A nanobody against the divalent-cation tolerance protein CutA

The starting design was a 126-residue nanobody set against bacterial CutA. A computed interface score stood behind every effect on binding described here, and the structures too were modelled rather than measured. Residues are numbered sequentially along each chain, not by an antibody scheme.

Target sequence: MNKDQSWETETLVVLVTAPSAEAQALATKLLEAKLIACANILPSVLSIYSWKGETAVDQESLLVMKTRSEIYAQLEAKIKELHSYEVPEILAVSVERGSKAYLDWVKESLSKVGN

Starting nanobody: EVQLVESGGGLVQAGDSLRLSCTASGRSFSTKTVAWFRQAPGKEREFVSVITLKLDTPDYADSVRGRFSISADSAKNTVYLQMNSLKPEDTAVYYCAVEAKGVHHHRKRAGFYAHWGQGTQVTVSS

A model of the two together, with the target as the first chain:
């Protein structure tokens, strides 16, 4: 029972798919804007979906980004601005638990005015 | 509602260069992505190059990588395709395209583009 608002509400993992040629540029700009603490990029992901009655299979990259809940709205807006897709896949997952040192690092990386 | 006009095509010899322009008009030009495709007679439209304007991230078909370069001039609502070291196999009608609004998009597939120019002919003689 994790009704404690401290850890689940502070850190998010944000998943975004993008064309492989754009993934690093997107992550870099989001990092420079202080909207994510870091990104892991999985460079080869098969995306399978139904499109116009047919199965489409595309190769993309997956960005696995870490941010704080209070930043998410700004992050989503910036991704929508930069992303080549009109409706990009942007999904946030709450972090229930993590190592304290890592979670503290995420928080400190995204502190305004050098916190 | 967006109108795209390609220009700069012509007849050249192998090894020559050409620069194509794609100019957008109309107040509905609001694309994130501009692509070049080409079509030789009897063939499907083939991806050539794409740029995502806000990220400035060009990409190319393998057949043109290193020879072609795509760039944009937002002040003129224009995207350019510089084509160097042209080969007879580059002979085609070249089209610029912009994406339609949608949930899914594949930058290199013609079916994900809704707005197309009328095309400009490039002919490369051997």
């Amino acid at each position: 029972m994790n009704k404690d608002q401290s850890w689940e509400t502070e850190t998010l993992v944000v998943l975004v798919t993008a064309p492989s040629a754009e993934a690093q540029a997107l992550a870099t700009k989001l990092l420079e804007a202080k909207l994510i603490a870091c990104a892991n990029i999985l460079p080869s992901v098969l995306s399978i979906y139904s499109w116009k009655g047919e199965t489409a299979v595309d190769q993309e990259s997956l960005l696995v980004m870490k941010t704080r809940s209070e930043i998410y709205a700004q992050l989503e807006a910036k991704i929508k601005e930069l992303h080549s897709y009109e409706v990009p896949e942007i999904l946030a997952v709450s972090v229930e638990r993590g190592s304290k040192a890592y979670l503290d690092w995420v928080k400190e990386s995204l502190s305004k005015v050098g916190n | 509602e967006v109108q795209l006009v390609e220009s700069g095509g012509g007849l050249v010899q192998a090894g020559d260069s050409l620069r194509l322009s794609c100019t957008a008009s109309g107040r509905s030009f609001s694309t994130k992505t501009v692509a070049w495709f080409r079509q030789a007679p009897g063939k499907e439209r083939e991806f050539v190059s794409v740029i995502t304007l806000k990220l400035d991230t060009p990409d190319y078909a393998d057949s043109v990588r290193g020879r072609f370069s795509i760039s944009a001039d937002s002040a003129k609502n224009t995207v350019y395709l510089q084509m160097n070291s042209l080969k007879p196999e580059d002979t085609a009608v070249y089209y610029c395209a912009v994406e339609a609004k949608g949930v899914h998009h594949h930058r290199k597939r013609a079916g994900f583009y809704a707005h197309w120019g009328q095309g400009t002919q490039v002919t490369v003689s051997s």

The nanobody's CDR2 lay against the target's helices, near Glu22, Leu26, Lys29 and Leu82. In CDR1, Lys32 hydrogen-bonded to the backbone of the target's Lys80, His83 and Tyr85. CDR3 ran along the target's loop from Tyr85 to Val87 and reached the strands bearing Tyr49, Trp51 and Asp58. Each variant was made from the best design so far, the incumbent, and compared with it. Swapped residues always belong to the binder.

The first variant combined Thr33 to Ile, Thr52 to Ile and Glu99 to Lys. Thr33 had grazed the target's Ser84, Thr52 had hydrogen-bonded to Glu22, and Glu99 had sat near the like-charged Glu86. The set was predicted to be damaging. No reliable pose emerged, so no single swap could be blamed.

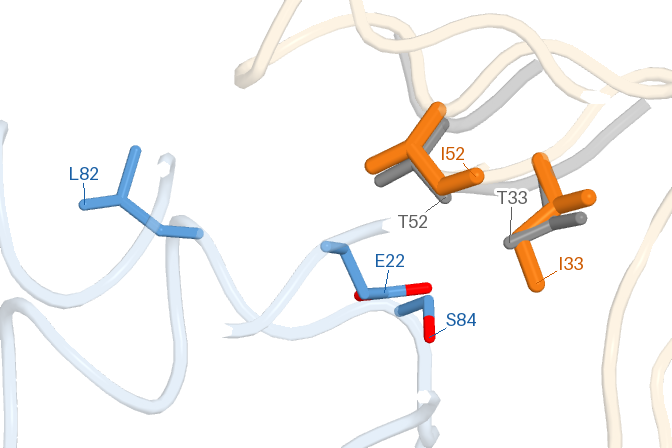
Thr52 to Ile and Thr33 to Ile near Glu22, Leu82 and Ser84, with old side chains gray, new ones orange and target residues blue. The close-ups each come from a single predicted structure, whose polar contacts are dashed; the discussion ignores those that don't recur across predictions.

In CDR3, Arg107 to Asp and Arg109 to Phe came with Gly111 to Ser. The arginines had formed salt bridges with the target's Glu22 and Asp58, respectively, while Gly111 skimmed Trp51 and Lys52. These swaps were expected to hurt, and the binding position became uncertain. Trading two positive charges for a negative one probably suited this acidic surface poorly.

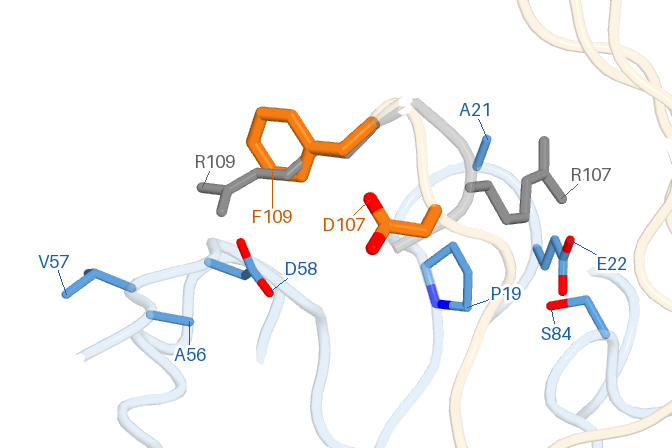
Arg107 to Asp and Arg109 to Phe, overlaid on the incumbent's pose near the target's Glu22 and Asp58.

Leu55 to Tyr altered a CDR2 residue nestled among the target's Glu22, Leu26, Lys29 and Leu82. The swap was predicted to be damaging. The model could not place the variant with confidence, perhaps because a long, rigid phenol did not fit between the helices.

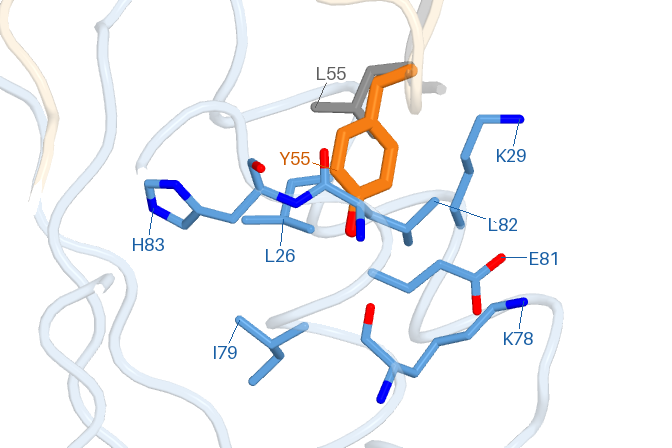
Leu55 to Tyr, overlaid on the incumbent's pose beside the target's Leu26, Lys29 and Leu82.

Asp59 to Thr was paired with His105 to Gly. The aspartate had brushed the target's Ala21, and the histidine had rested on Tyr85. The pair was predicted to be tolerated, with no clear gain, and the incumbent stayed. Thr59 remained peripheral, Gly105 bonded to Tyr85 through its backbone, and the binder's His104 gained a hydrogen bond to Glu60. The ring at 105 seemed dispensable.

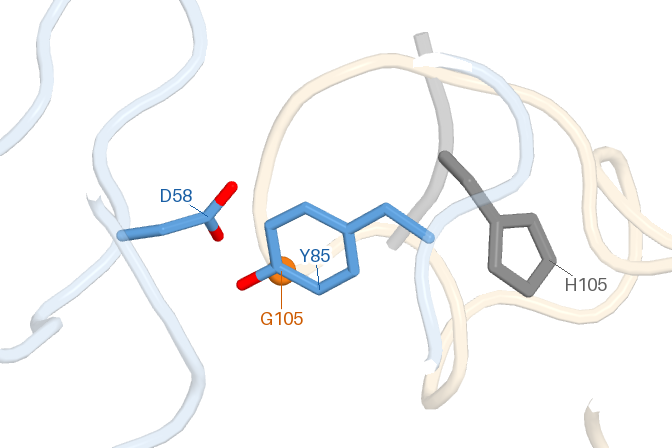
His105 to Gly near the target's Asp58 and Tyr85, with the old binder laid onto the new pose.

Thr52 to Ser removed a methyl group from a CDR2 residue that hydrogen-bonded to the target's Glu22 and pressed against it and Ser84. This was predicted to be advantageous, and the variant became the incumbent. Ser52 touched Glu22, Leu82 and Ser84 only lightly. The contacts did not explain the gain, though a smaller residue may have eased crowding.

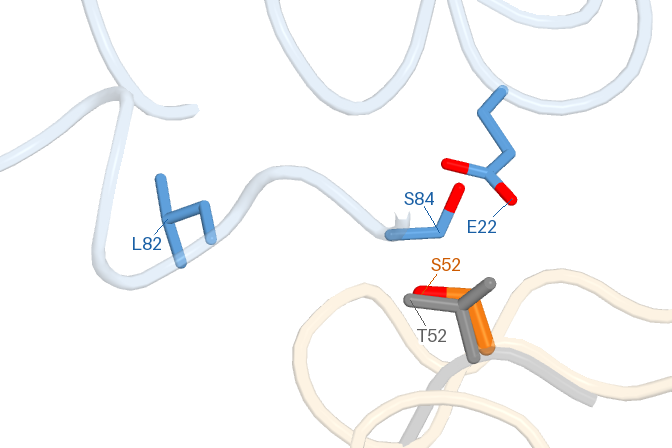
Thr52 to Ser among the target's Glu22, Leu82 and Ser84.

Lys32 to Glu, Leu55 to Gly and Gly102 to Ala were then tried together. Lys32 had bonded to the target's backbone, Leu55 had lain against its helices, and Gly102 had sat beside Glu86 and Val87. The combination was expected to hurt badly, and no dependable pose was found. Glutamate cannot donate hydrogen bonds to carbonyls as lysine does, and glycine offers no side chain for packing, so several losses may have compounded.

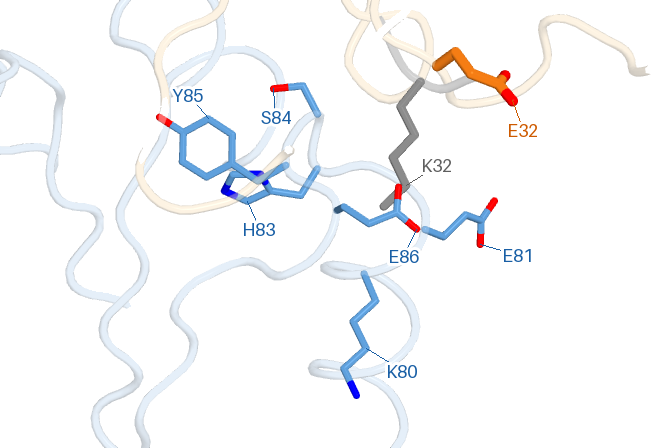
Lys32 to Glu, overlaid on the incumbent's pose near the target's Lys80, His83 and Tyr85.

Next came His105 to Ser and Phe112 to His. In the incumbent, His105 hydrogen-bonded to the target's Glu60 and Tyr85, while Phe112 had no lasting contact. The pair was expected to help and was carried forward. Ser105 lay against Tyr85 and bonded to the backbone of Glu86, and His112 packed against Trp51 with a hydrogen bond. The target's Glu86 also gained a salt bridge from Lys101 and a backbone hydrogen bond from Gly102. CDR3 appeared better seated, though neither swap could be credited alone.

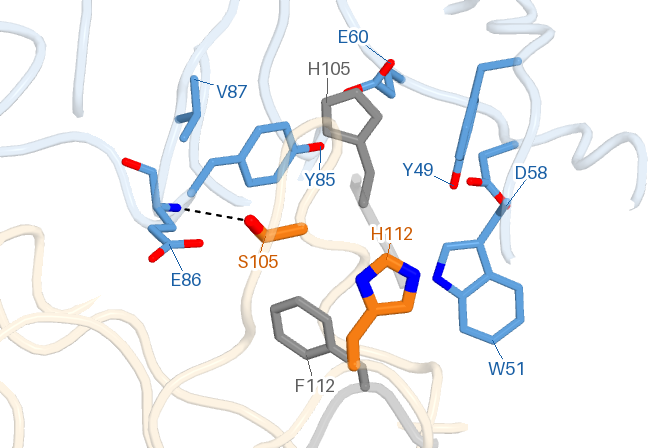
His105 to Ser and Phe112 to His near the target's Trp51, Tyr85 and Glu86.

Gly102 to Tyr put a ring where the binder's backbone bonded to the target's Glu86. The swap was predicted to be damaging. Tyr102 reached Trp51, but the Lys101 salt bridge and the His112 hydrogen bond vanished, suggesting that the added bulk disturbed its neighbours.

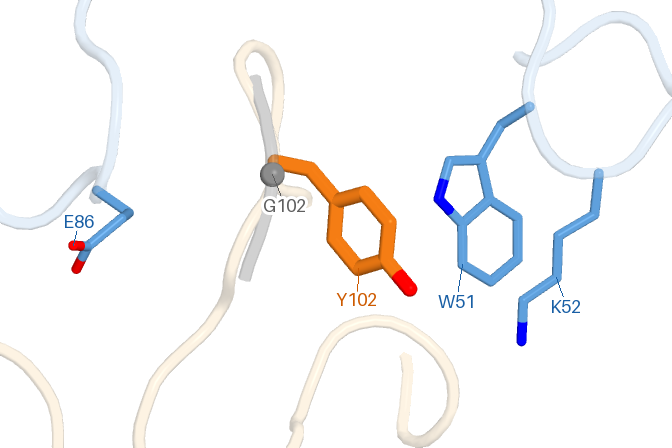
Gly102 to Tyr near the target's Trp51, Lys52 and Glu86.

Gly102 to Asn, at the same contact with Glu86, was combined with Gly111 to Ser, at the fringe near the target's Trp51 and Lys52. This variant was expected to hurt severely. Asn102 lay on Tyr85 and bonded to the backbone of Glu86 and Val87, and Ser111 bonded to Lys52. These contacts apparently could not offset other costs, which included the Lys101 salt bridge.

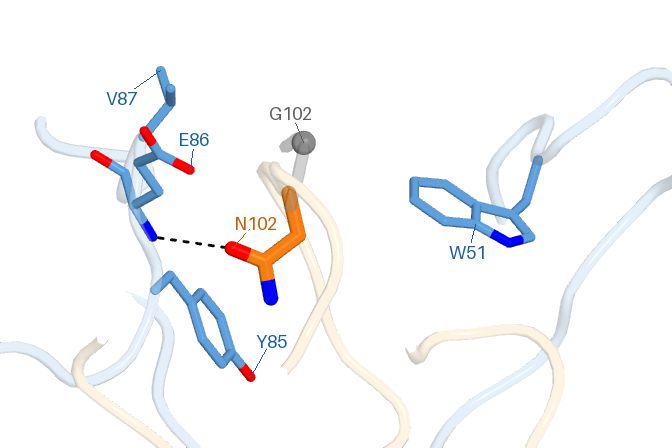
Gly102 to Asn among the target's Trp51, Tyr85, Glu86 and Val87.

Thr57 to Tyr enlarged a CDR2 residue resting on the target's Glu22. It was predicted to be highly damaging. Tyr57 spread over Ala21, Glu22 and Ala25 and bonded to the Ala21 backbone, but Leu55 lost Ala25, and both Lys101 and Gly102 lost their bonds to Glu86. The ring may have shifted the whole binder.

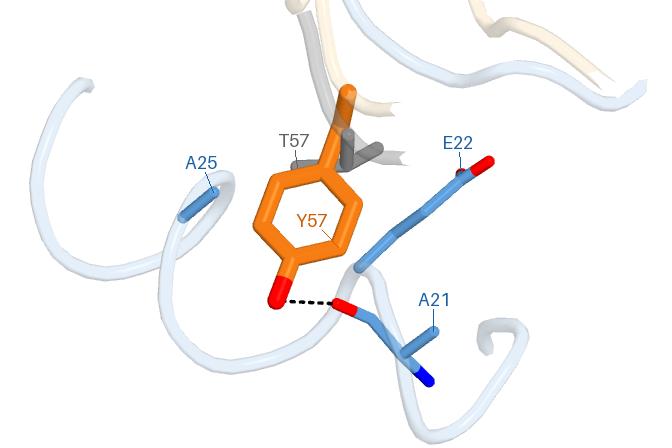
Thr57 to Tyr against the target's Ala21, Glu22 and Ala25.

Gly102 to Asn was also tested alone, again at the backbone contact with the target's Glu86. By itself it was expected to hurt greatly. Asn102 made a backbone bond with Val87, but its bond to Glu86 and the Lys101 salt bridge were absent. Since tyrosine had also fared poorly, the loop probably needed glycine's small size or conformational freedom.

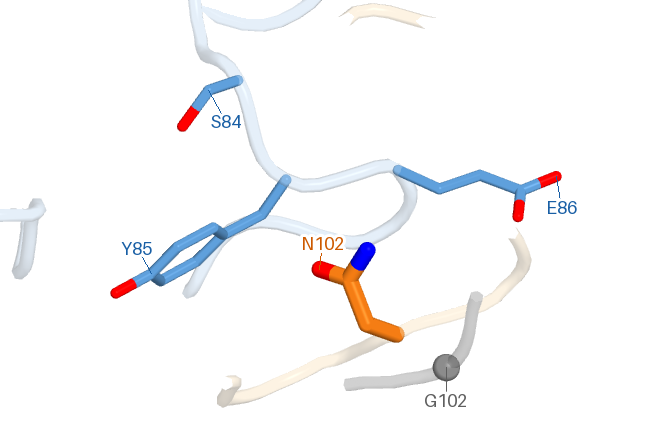
Gly102 to Asn beside the target's Ser84, Tyr85 and Glu86.

Another variant joined Leu55 to Phe, Ser105 to Gln and Gly111 to Asn. Leu55 had covered the target's helical patch, now including Ala25, Ser105 had held Tyr85 and Glu86, and Gly111 had skirted Trp51 and Lys52. The trio was predicted to be strongly damaging. Phe55 lost Glu22, Gln105 turned toward Pro19, Asp58 and Gln59, and Asn111 bonded to Lys52 through its backbone. Leaving the Glu86 loop may have been costly, but the effects were not separable.

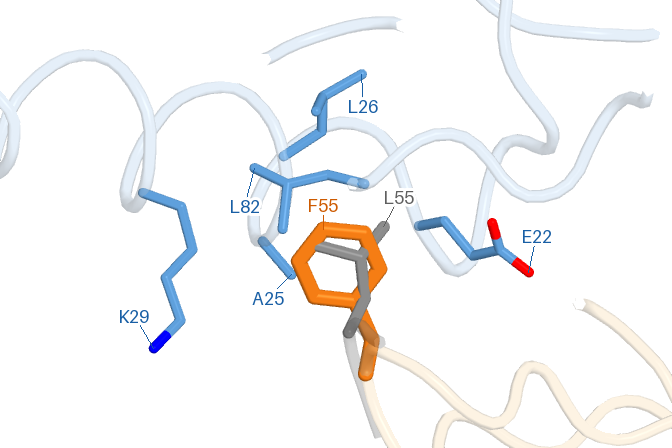
Leu55 to Phe among the target's Glu22, Ala25, Leu26, Lys29 and Leu82.

Thr33 to Val, Arg107 to Val and Gly111 to Glu followed. Thr33 and Gly111 had made only glancing contacts, whereas Arg107 had touched the target's Pro19 and formed a salt bridge with Glu22. Together they were predicted to be advantageous, giving a new incumbent. Val33 still grazed Ser84, Val107 settled against Pro19 and Tyr85, and Glu111 lay on Trp51, although His112 lost its hydrogen bond there. Nonpolar packing plausibly outweighed the lost salt bridge, but the credit belonged to the set.

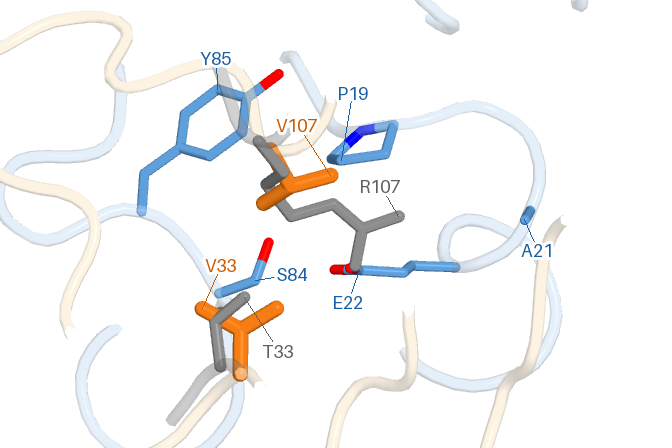
Arg107 to Val and Thr33 to Val near the target's Pro19, Glu22, Ser84 and Tyr85.

Lys54 to Arg kept the charge of a CDR2 residue lying on the target's Leu82. The swap was predicted to be tolerated, without displacing the incumbent. Arg54 retained Leu82 and added a hydrogen bond to the Glu81 backbone, which perhaps competed with water and so earned little.

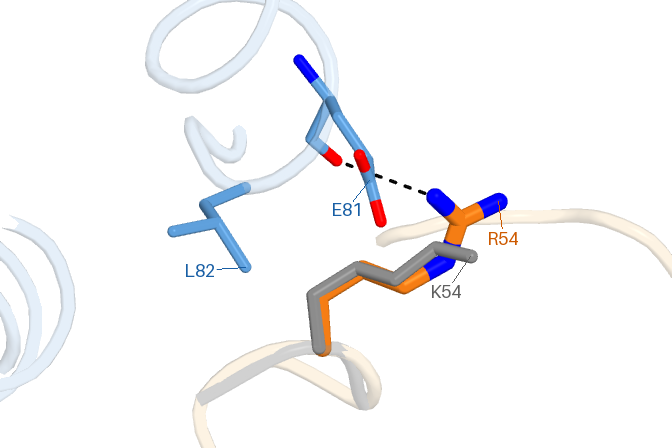
Lys54 to Arg beside the target's Glu81 and Leu82.

His106 to Asn changed a CDR3 residue resting on the target's Asp58 and Glu60. It was expected neither to help nor to hurt, and was not retained. Asn106 hydrogen-bonded to Asp58, while Val107 lost Pro19 and Arg109 packed less against Asp58, seemingly an even exchange.

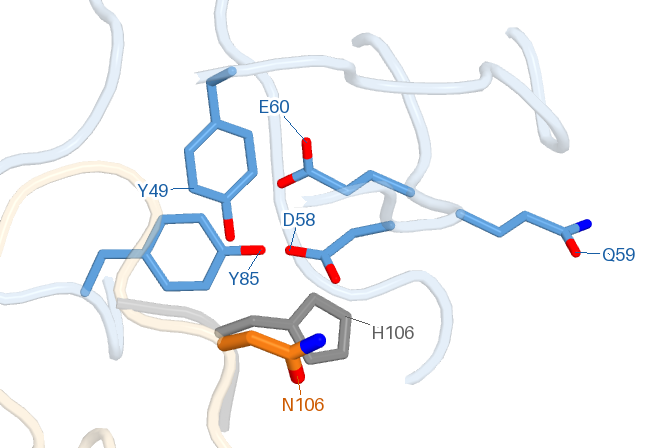
His106 to Asn near the target's Asp58, Gln59 and Glu60.

Lys54 to Arg, on the target's Leu82, returned alongside Pro58 to Ala, which lay just within reach of Ala21. The predicted effect was neutral, so the incumbent stood. Arg54 again bonded to Glu81 and Ala58 remained marginal, suggesting that the proline mattered little.

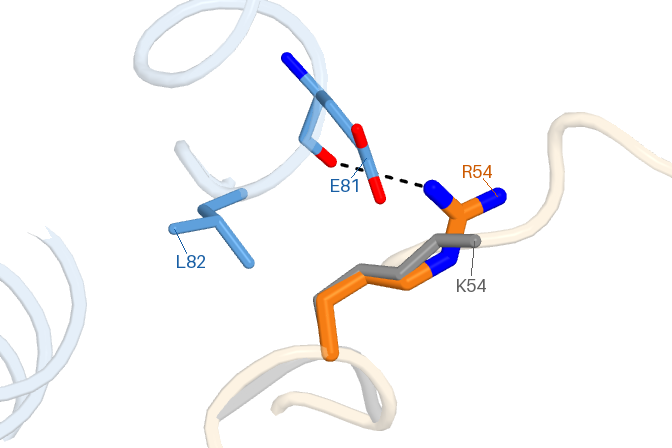
Lys54 to Arg with the target's Glu81 and Leu82, in the variant also carrying Pro58 to Ala.

Ser52 to Phe replaced a small residue now packed against the target's Glu22. The change was expected to hurt. Phe52 touched Pro19, Glu22 and Ser84, but Thr57 lost Glu22, Val107 lost Tyr85, and the backbone bond between Gly102 and Val87 broke. The ring probably acted as a wedge, consistent with serine's earlier advantage over threonine.

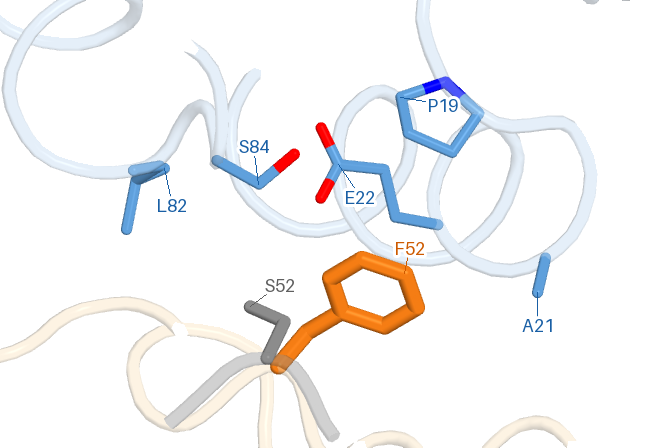
Ser52 to Phe among the target's Pro19, Glu22 and Ser84.

Leu55 to Ile, on the target's helical patch, was paired with Glu111 to Trp, on its Trp51. The pair was predicted to be damaging. Trp111 extended to Glu54 and Ala56, while Ile55 lost Ala25 and Leu26. Isoleucine branches closer to the backbone and may have fitted less well, though the tryptophan could share the blame.

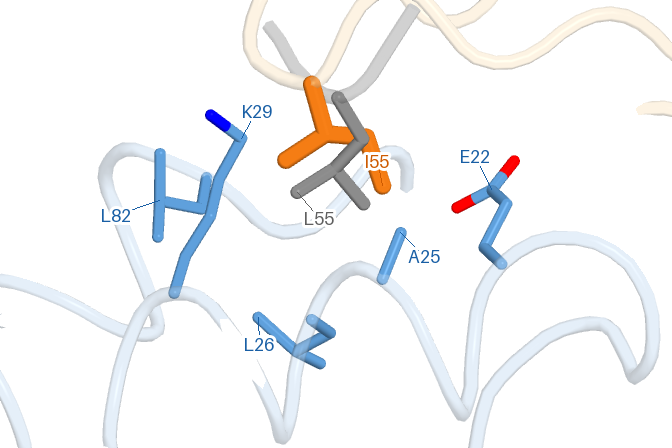
Leu55 to Ile facing the target's Glu22, Ala25, Leu26, Lys29 and Leu82.

The best design overall carried Thr33 to Val, Thr52 to Ser, His105 to Ser, Arg107 to Val, Gly111 to Glu and Phe112 to His. It had a confidently modelled interface and was predicted to bind far better than the start.

Final nanobody: EVQLVESGGGLVQAGDSLRLSCTASGRSFSTKVVAWFRQAPGKEREFVSVISLKLDTPDYADSVRGRFSISADSAKNTVYLQMNSLKPEDTAVYYCAVEAKGVHSHVKRAEHYAHWGQGTQVTVSS

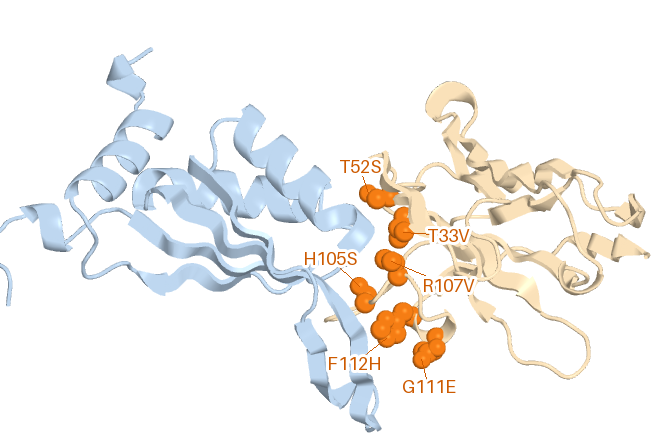
The final complex, with the target pale blue, the binder pale orange and the changed side chains as orange spheres.

On the target's helices, the predictions favored leucine at binder position 55, flanked by small residues at 52 and 57. Along the Tyr85 to Val87 loop, they favored glycine at 102 and Lys101 paired with Glu86. Lys32 on the target's backbone and Arg109 on Asp58 persisted, though neither was tested alone. Within combined swaps, they favored Ser105 near Glu86, Val107 on Pro19 and Tyr85, and Glu111 and His112 on Trp51, while positions 54, 58, 59 and 106 allowed some latitude. They disfavored aromatic rings at 52, 55 and 57, any side chain tried at 102, and new contacts gained at the expense of the hold on Glu86 and Val87.